User: The target is an NFACT RNA binding domain-containing protein from Erysipelotrichales.

Target sequence: METYLTKENITIYVGKNNLQNDYLTFKMASRNDMWFHVKDMPGSHVVVHSEELNEYTIRLASKIAAYFSKGKHSSSVPVNYTQIKTLKKPQGAKPGQVILNHYSTIYIDPDDSFLNEINKID

Starting minibinder sequence: MKTIILTEEQAEELQEVFEGRYAELTAELAAAKKAGDKKEVKRVSKEIDELIQMMDDLFDGAKKDGVYHIKVPD

Predicted structure:
Amino acid sequence: METYLTKENITIYVGKNNLQNDYLTFKMASRNDMWFHVKDMPGSHVVVHSEELNEYTIRLASKIAAYFSKGKHSSSVPVNYTQIKTLKKPQGAKPGQVILNHYSTIYIDPDDSFLNEINKID
Amino acid sequence: MKTIILTEEQAEELQEVFEGRYAELTAELAAAKKAGDKKEVKRVSKEIDELIQMMDDLFDGAKKDGVYHIKVPD
């Protein structure tokens, strides 16, 4: 699992496999944390540990989600985001699967520029 | 370190083994929490953490050119 710290001291978690995604989303994250994931394709779960996000942080987390996804080499990748508390785990579902009922969508051109805006924490 | 090469299908089969064990452990964790068994909660949580770490150690960055390069200890 990747852990990043923004310049504003906001923590961002990134799951690197289905077990990490499931554990991050349903066991580790706080209910008011913000969850990001690419629409309708494989990708990392990205969780921002903050109850208030400005547009800059939303775009930053969305770029991270798009970069760590099957859409990494595409343009205008749709990224869904919502609070953790709105997510449900389907019964009998594989790790990392979610039921997404309430969300916003932002379109991102993925690249690695987010690396200049964060510090990786191990 | 020894490297084992897996096809995408073989890697998916291995990941399903990890996913199955994870499902067992998360069910055990839920039961332990419902029972209020703090010792069992701690034990199962550690097993979940170790399982997640093992999957990350094996699969993180392993896919290259359509196959999985799995590094295992000697």

Advisor: All structures and outcomes here come from a prediction model, so real binding may differ.

User: What does E19M do to the binder?

Advisor: Glu19, in the binder's first helix, hydrogen bonds to the target's Asn18 and rests against its Pro95. With methionine, predicted binding is reduced, and the model cannot place the binder reliably. Losing a polar partner for Asn18 may contribute. The starting design remains the baseline.

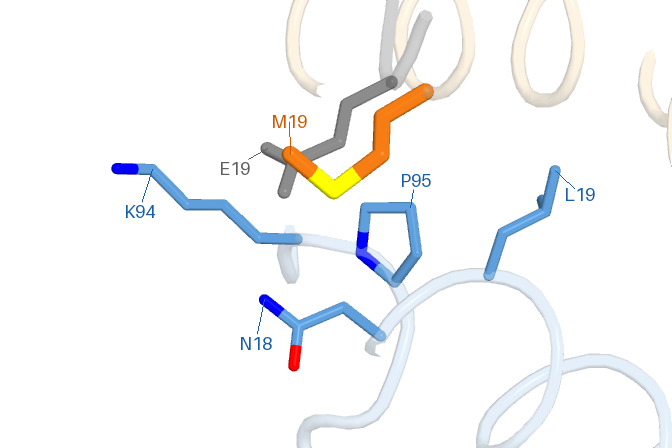
E19M near the target's Asn18 and Pro95, with the old side chain gray, the new one orange and target residues blue. Dashes in these pictures mark polar contacts in a single prediction; only those that persist from model to model count as bonds in the text.

User: What about M55Y?

Advisor: Met55, in the second helix, lies against the target's Asn17 and Leu19. Predicted affinity rises, and this variant becomes the baseline. Tyrosine keeps both contacts and adds a hydrogen bond to Asn18, so a ring with a polar tip seems to suit this partly polar patch. The binder's Thr26 also reaches the target's Lys27, while its Leu51 and Ile52 lose touch with Leu19.

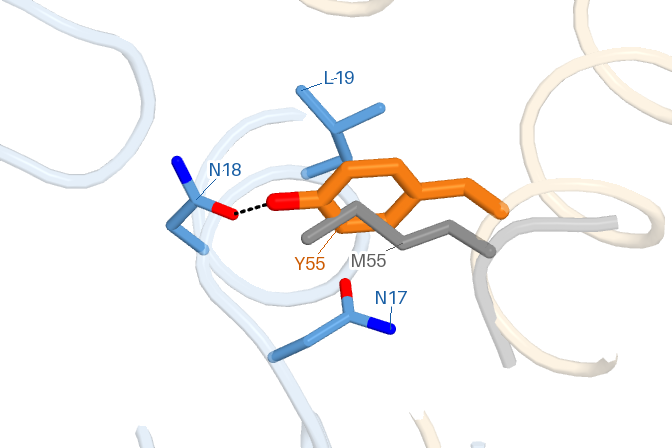
M55Y beside the target's Asn17, Asn18 and Leu19.

User: And Y55N at that same position?

Advisor: Tyr55 touches the target's Asn17 and Leu19 and bonds to Asn18. The modelled interface deteriorates, so tyrosine stays. Asparagine hydrogen bonds to Asn17 and still touches Leu19, but the Asn18 bond and the Thr26 contact disappear. The binder's Asp60 gains bonds to the target's Met1 backbone and Gln20, apparently too little to compensate in this setting.

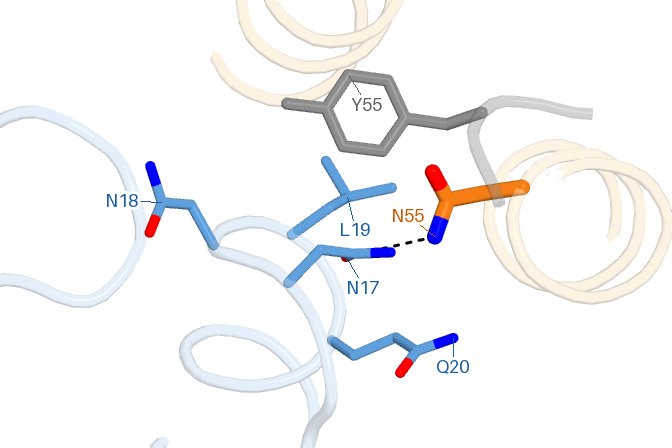
Y55N with the target's Asn17, Asn18, Leu19 and Gln20.

User: How do E16N and E19S fare together?

Advisor: The binder's Glu16 has no consistent target contact, while Glu19 meets the target's Asn18 and Pro95. Predicted binding is greatly reduced, and no dependable pose emerges. Serine may be too short to replace Glu19, but the two changes cannot be separated.

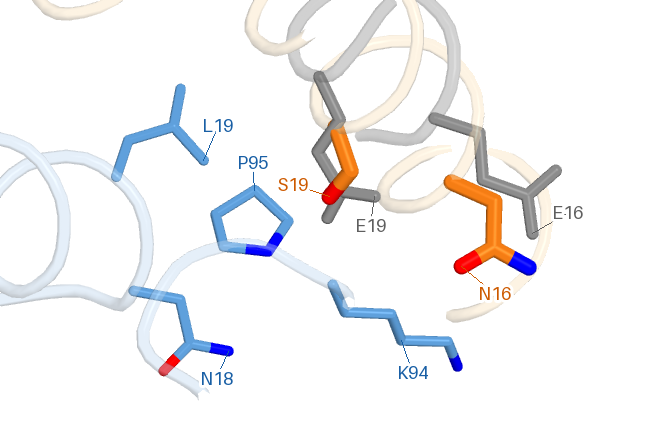
E19S and E16N, with the target's Asn18, Leu19 and Pro95.

User: What happens with Y22V plus I52V?

Advisor: Tyr22, in the first helix, nestles against the target's Leu19, Asp22, Tyr23 and Pro95, hydrogen bonding to Asp22 and the Tyr23 backbone. Ile52 touches Tyr23 from the second helix. Predicted affinity falls sharply, leaving the binder's position uncertain. Both changes shrink side chains around the target's Tyr23, and either could be responsible.

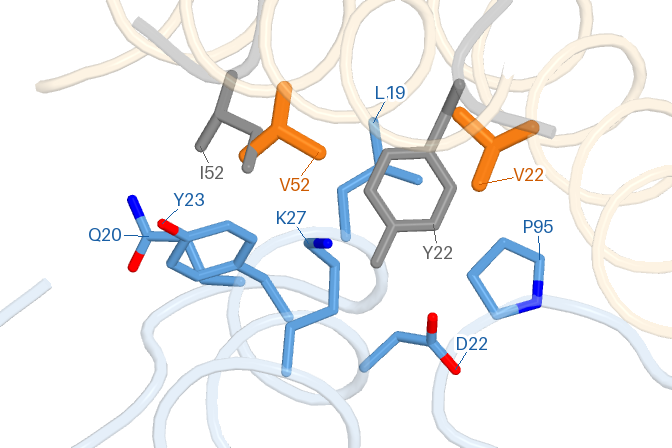
Y22V and I52V near the target's Leu19, Asp22 and Tyr23.

User: And E16Y paired with Y22V?

Advisor: Glu16 makes no lasting contact, whereas Tyr22 holds the target's Leu19, Asp22, Tyr23 and Pro95. The modelled interface deteriorates severely, with no trustworthy docking. Suspicion falls on Y22V, which this variant shares with the previous one, though neither isolates it.

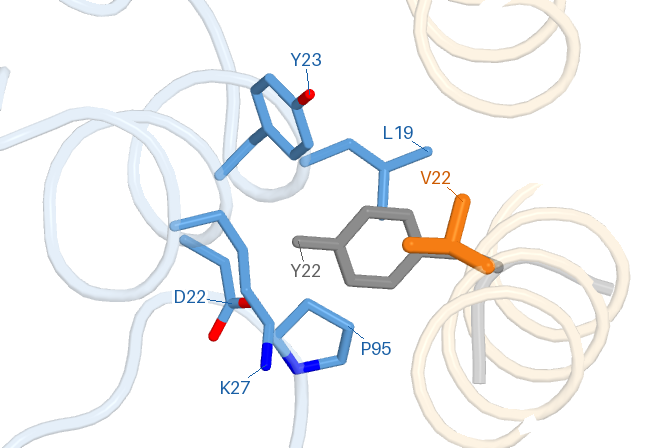
Y22V, with the variant laid onto the earlier design's pose, near the target's Asp22, Tyr23 and Pro95.

User: What does F18L do?

Advisor: The binder's Phe18 only grazes the target's Leu19. Predicted binding is reduced. Leucine makes no consistent contact, and the binder's Tyr55 loses its bond to the target's Asn18. The phenyl ring may therefore help position neighbouring side chains.

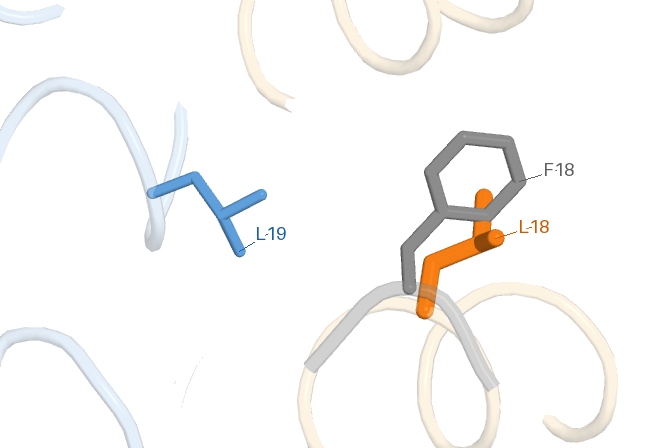
F18L beside the target's Leu19.

User: What about Y22V alone?

Advisor: This removes the ring lying against the target's Leu19, Asp22, Tyr23 and Pro95, along with its hydrogen bonding. Predicted affinity falls steeply, and the model finds no convincing pose. Valine has neither the reach nor the hydroxyl of tyrosine, which likely explains why. This change alone could account for both paired results involving it, so Tyr22 stays.

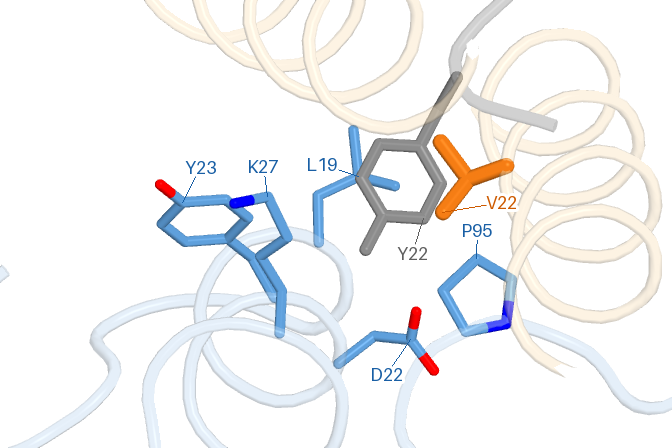
Y22V with the target's Leu19, Asp22, Tyr23 and Pro95.

User: How does I48E turn out?

Advisor: Ile48, in the second helix, sits against the target's Tyr23. Predicted binding is much reduced. Glutamate forms a salt bridge with the target's Lys27, and the binder's Thr26 and Asp56 gain hydrogen bonds, but position 48 no longer touches Tyr23. An exposed charge pair probably cannot replace nonpolar contact with that ring.

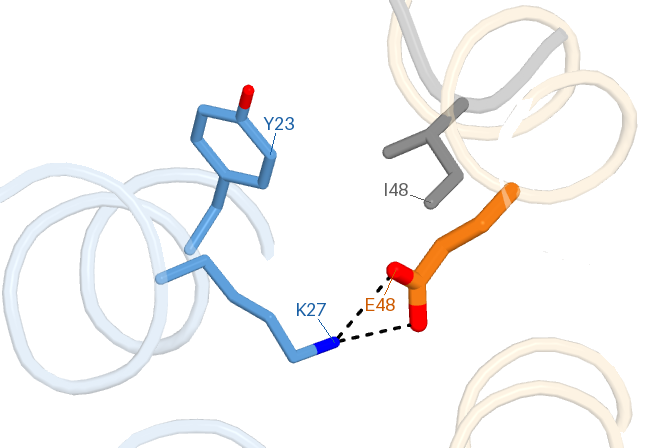
I48E near the target's Tyr23 and Lys27.

User: What about E19F with D56F?

Advisor: Glu19 bonds to the target's Asn18 and touches Pro95, while Asp56, in the second helix, bonds to Gln20. The modelled interface deteriorates badly, and the binder's placement becomes unreliable. Phenylalanine's side chain can make neither hydrogen bond and may crowd these polar sites, though each change's share is unknown.

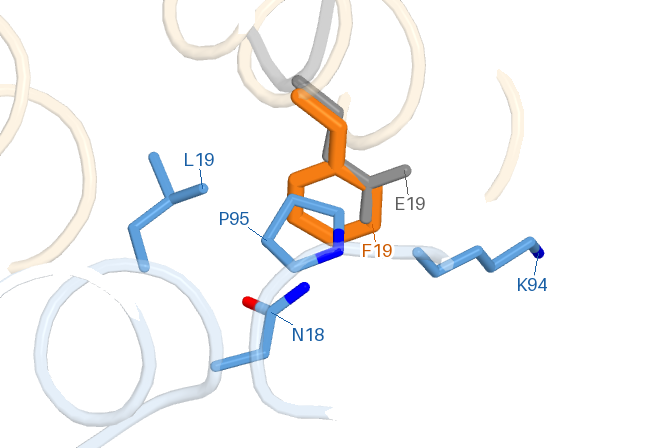
E19F, with the variant laid onto the earlier design's pose, near the target's Asn18 and Pro95.

User: And I52Q?

Advisor: The binder's Ile52 leans on the target's Tyr23. With glutamine there is a large fall in predicted affinity, and no credible pose. A polar amide is probably a poor substitute for hydrocarbon beside this ring, so isoleucine stays.

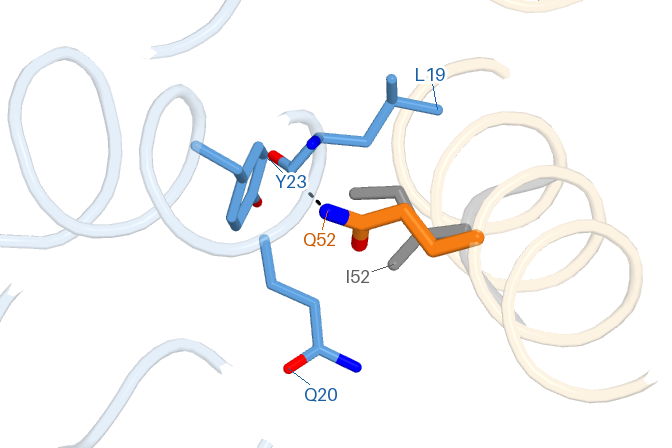
I52Q with the target's Leu19, Gln20 and Tyr23.

User: What does F18I give?

Advisor: It replaces Phe18's glancing contact with the target's Leu19. Predicted binding is reduced. Isoleucine still brushes Leu19, and the binder's Ile52 now touches it too, but Glu19 and Tyr55 lose their bonds to the target's Asn18, and Asp56 its bond to Gln20. As with leucine, the effect looks indirect, perhaps through altered packing within the binder.

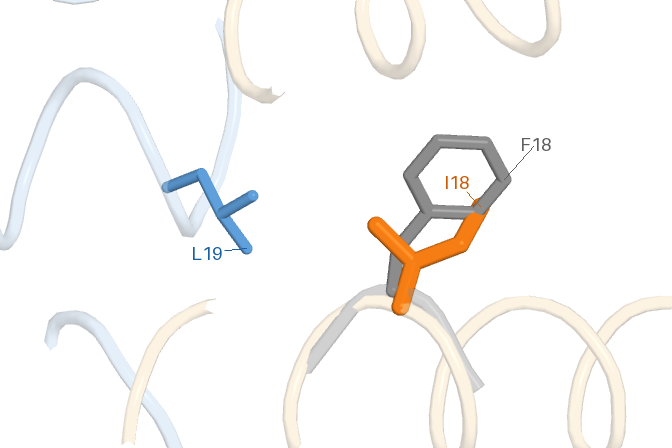
F18I beside the target's Leu19.

User: How about I48M?

Advisor: Ile48 supplies contact with the target's Tyr23. Predicted affinity falls. Methionine finds no stable target contact, although the binder's Asp56 gains a bond to Asn17. Like glutamate, it leaves Tyr23, which suggests that isoleucine's compact, branched shape matters as well as its nonpolar character.

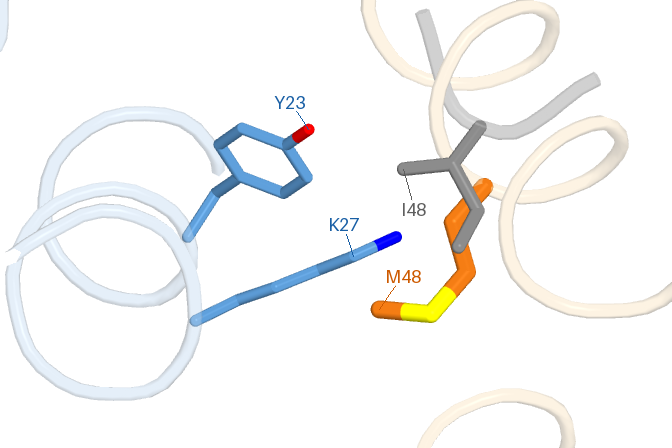
I48M near the target's Tyr23 and Lys27.

User: What happens with E19Y?

Advisor: Glu19 hydrogen bonds to the target's Asn18 and touches Pro95. The modelled interface deteriorates. Tyrosine keeps both interactions and adds packing against Asn18 and Leu19, while the binder's Asp56 gains a bond to Asn17, so the contacts do not explain the result. Glutamate's charge may matter, since methionine lacks it too.

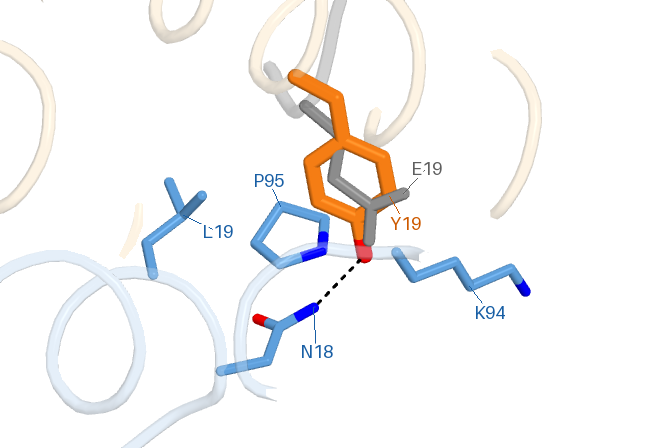
E19Y with the target's Asn18, Leu19, Lys94 and Pro95.

User: And F18L together with E19R?

Advisor: Phe18 skims the target's Leu19, and Glu19 meets its Asn18 and Pro95. Predicted binding is strongly reduced, with no settled pose. F18L alone costs less, so arginine appears to add to the loss, possibly by bringing positive charge near the target's Lys94. The baseline still carries only M55Y.

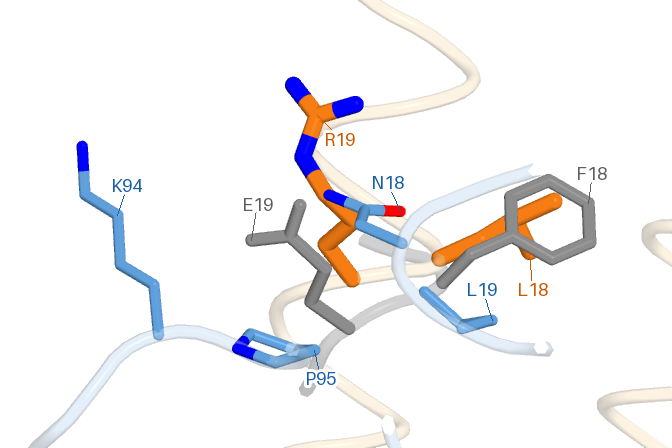
E19R and F18L near the target's Asn18, Leu19, Lys94 and Pro95.

User: What about Y55N combined with D56S?

Advisor: Tyr55 touches the target's Asn17 and Leu19 and bonds to Asn18, while Asp56 bonds to Gln20. Predicted affinity rises substantially, and both changes enter the baseline. Asn55 now hydrogen bonds to Asn17 and Gln20 while touching Leu19, and Ser56 bonds to the target's Met1 backbone. The binder's Asp60 also reaches that backbone and packs against Lys16, and Ile52 regains Leu19. The binder gives up Glu19's bond to Asn18 and Tyr22's contact with Pro95.

Since Y55N alone lowers predicted affinity, D56S makes the difference when Asn55 is present. The small, neutral serine may free Gln20 to pair with asparagine. Its effect beside Tyr55 is unknown.

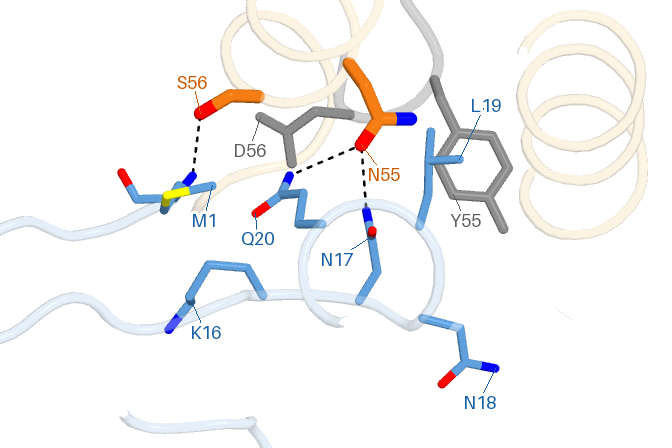
Y55N and D56S with the target's Met1, Asn17, Leu19 and Gln20.

User: What does Q15H do?

Advisor: Gln15, in the first helix, makes only faint contact with the target's Asn17. Predicted binding is improved, and the change is kept. Histidine lies against Asn17 and Leu19 and hydrogen bonds to Asn18, much as Tyr55 does in the earlier baseline, suggesting that this patch suits a polar ring. The binder's Glu19 recovers its Asn18 bond, and Ser45 gains one to the target's Lys27.

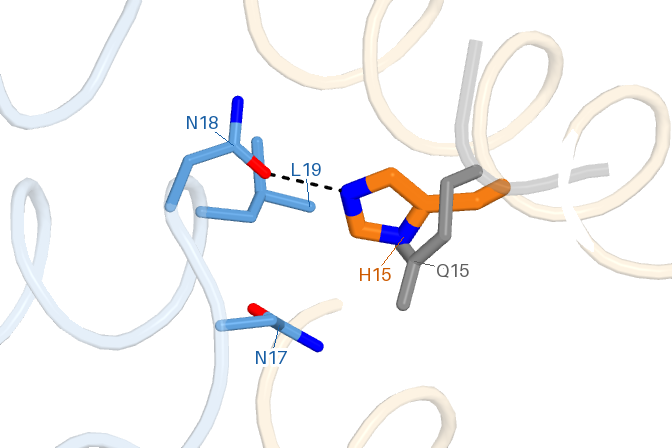
Q15H beside the target's Asn17, Asn18 and Leu19.

User: Which design is best overall?

Advisor: The one carrying Q15H, M55N and D56S relative to the start. Its predicted binding is greatly improved, and its interface is modelled with confidence.

Final sequence: MKTIILTEEQAEELHEVFEGRYAELTAELAAAKKAGDKKEVKRVSKEIDELIQMNSDLFDGAKKDGVYHIKVPD

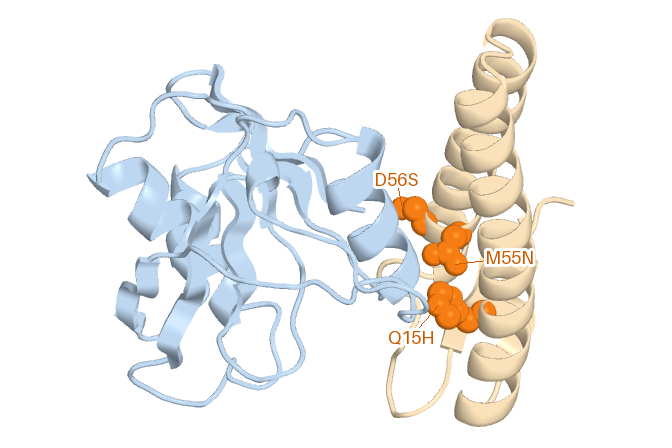
The final complex, with the target pale blue, the binder pale orange and side chains that differ from the start as orange spheres.

User: What does this target want from a binder?

Advisor: The predictions favor close packing around the target's Leu19 and Tyr23, bordered by hydrogen bonds. The binder's Tyr22 is central, offering both a broad ring and a hydroxyl. Positions 48 and 52 do best with branched, nonpolar isoleucine against Tyr23. Nearby, Ser45 and Asp49 engage the target's Lys27, though neither is varied.

Along the target's Asn17, Asn18 and Gln20, the model prefers a polar ring at binder position 15, glutamate at 19, and small, neutral polar residues paired at 55 and 56. Phe18 is worth keeping, apparently as support.

The predictions argue against shrinking Tyr22, making positions 48 or 52 polar, and swapping Ile48 for flexible methionine. They also caution against judging a change by added contacts alone, or assuming it behaves the same once its neighbour changes.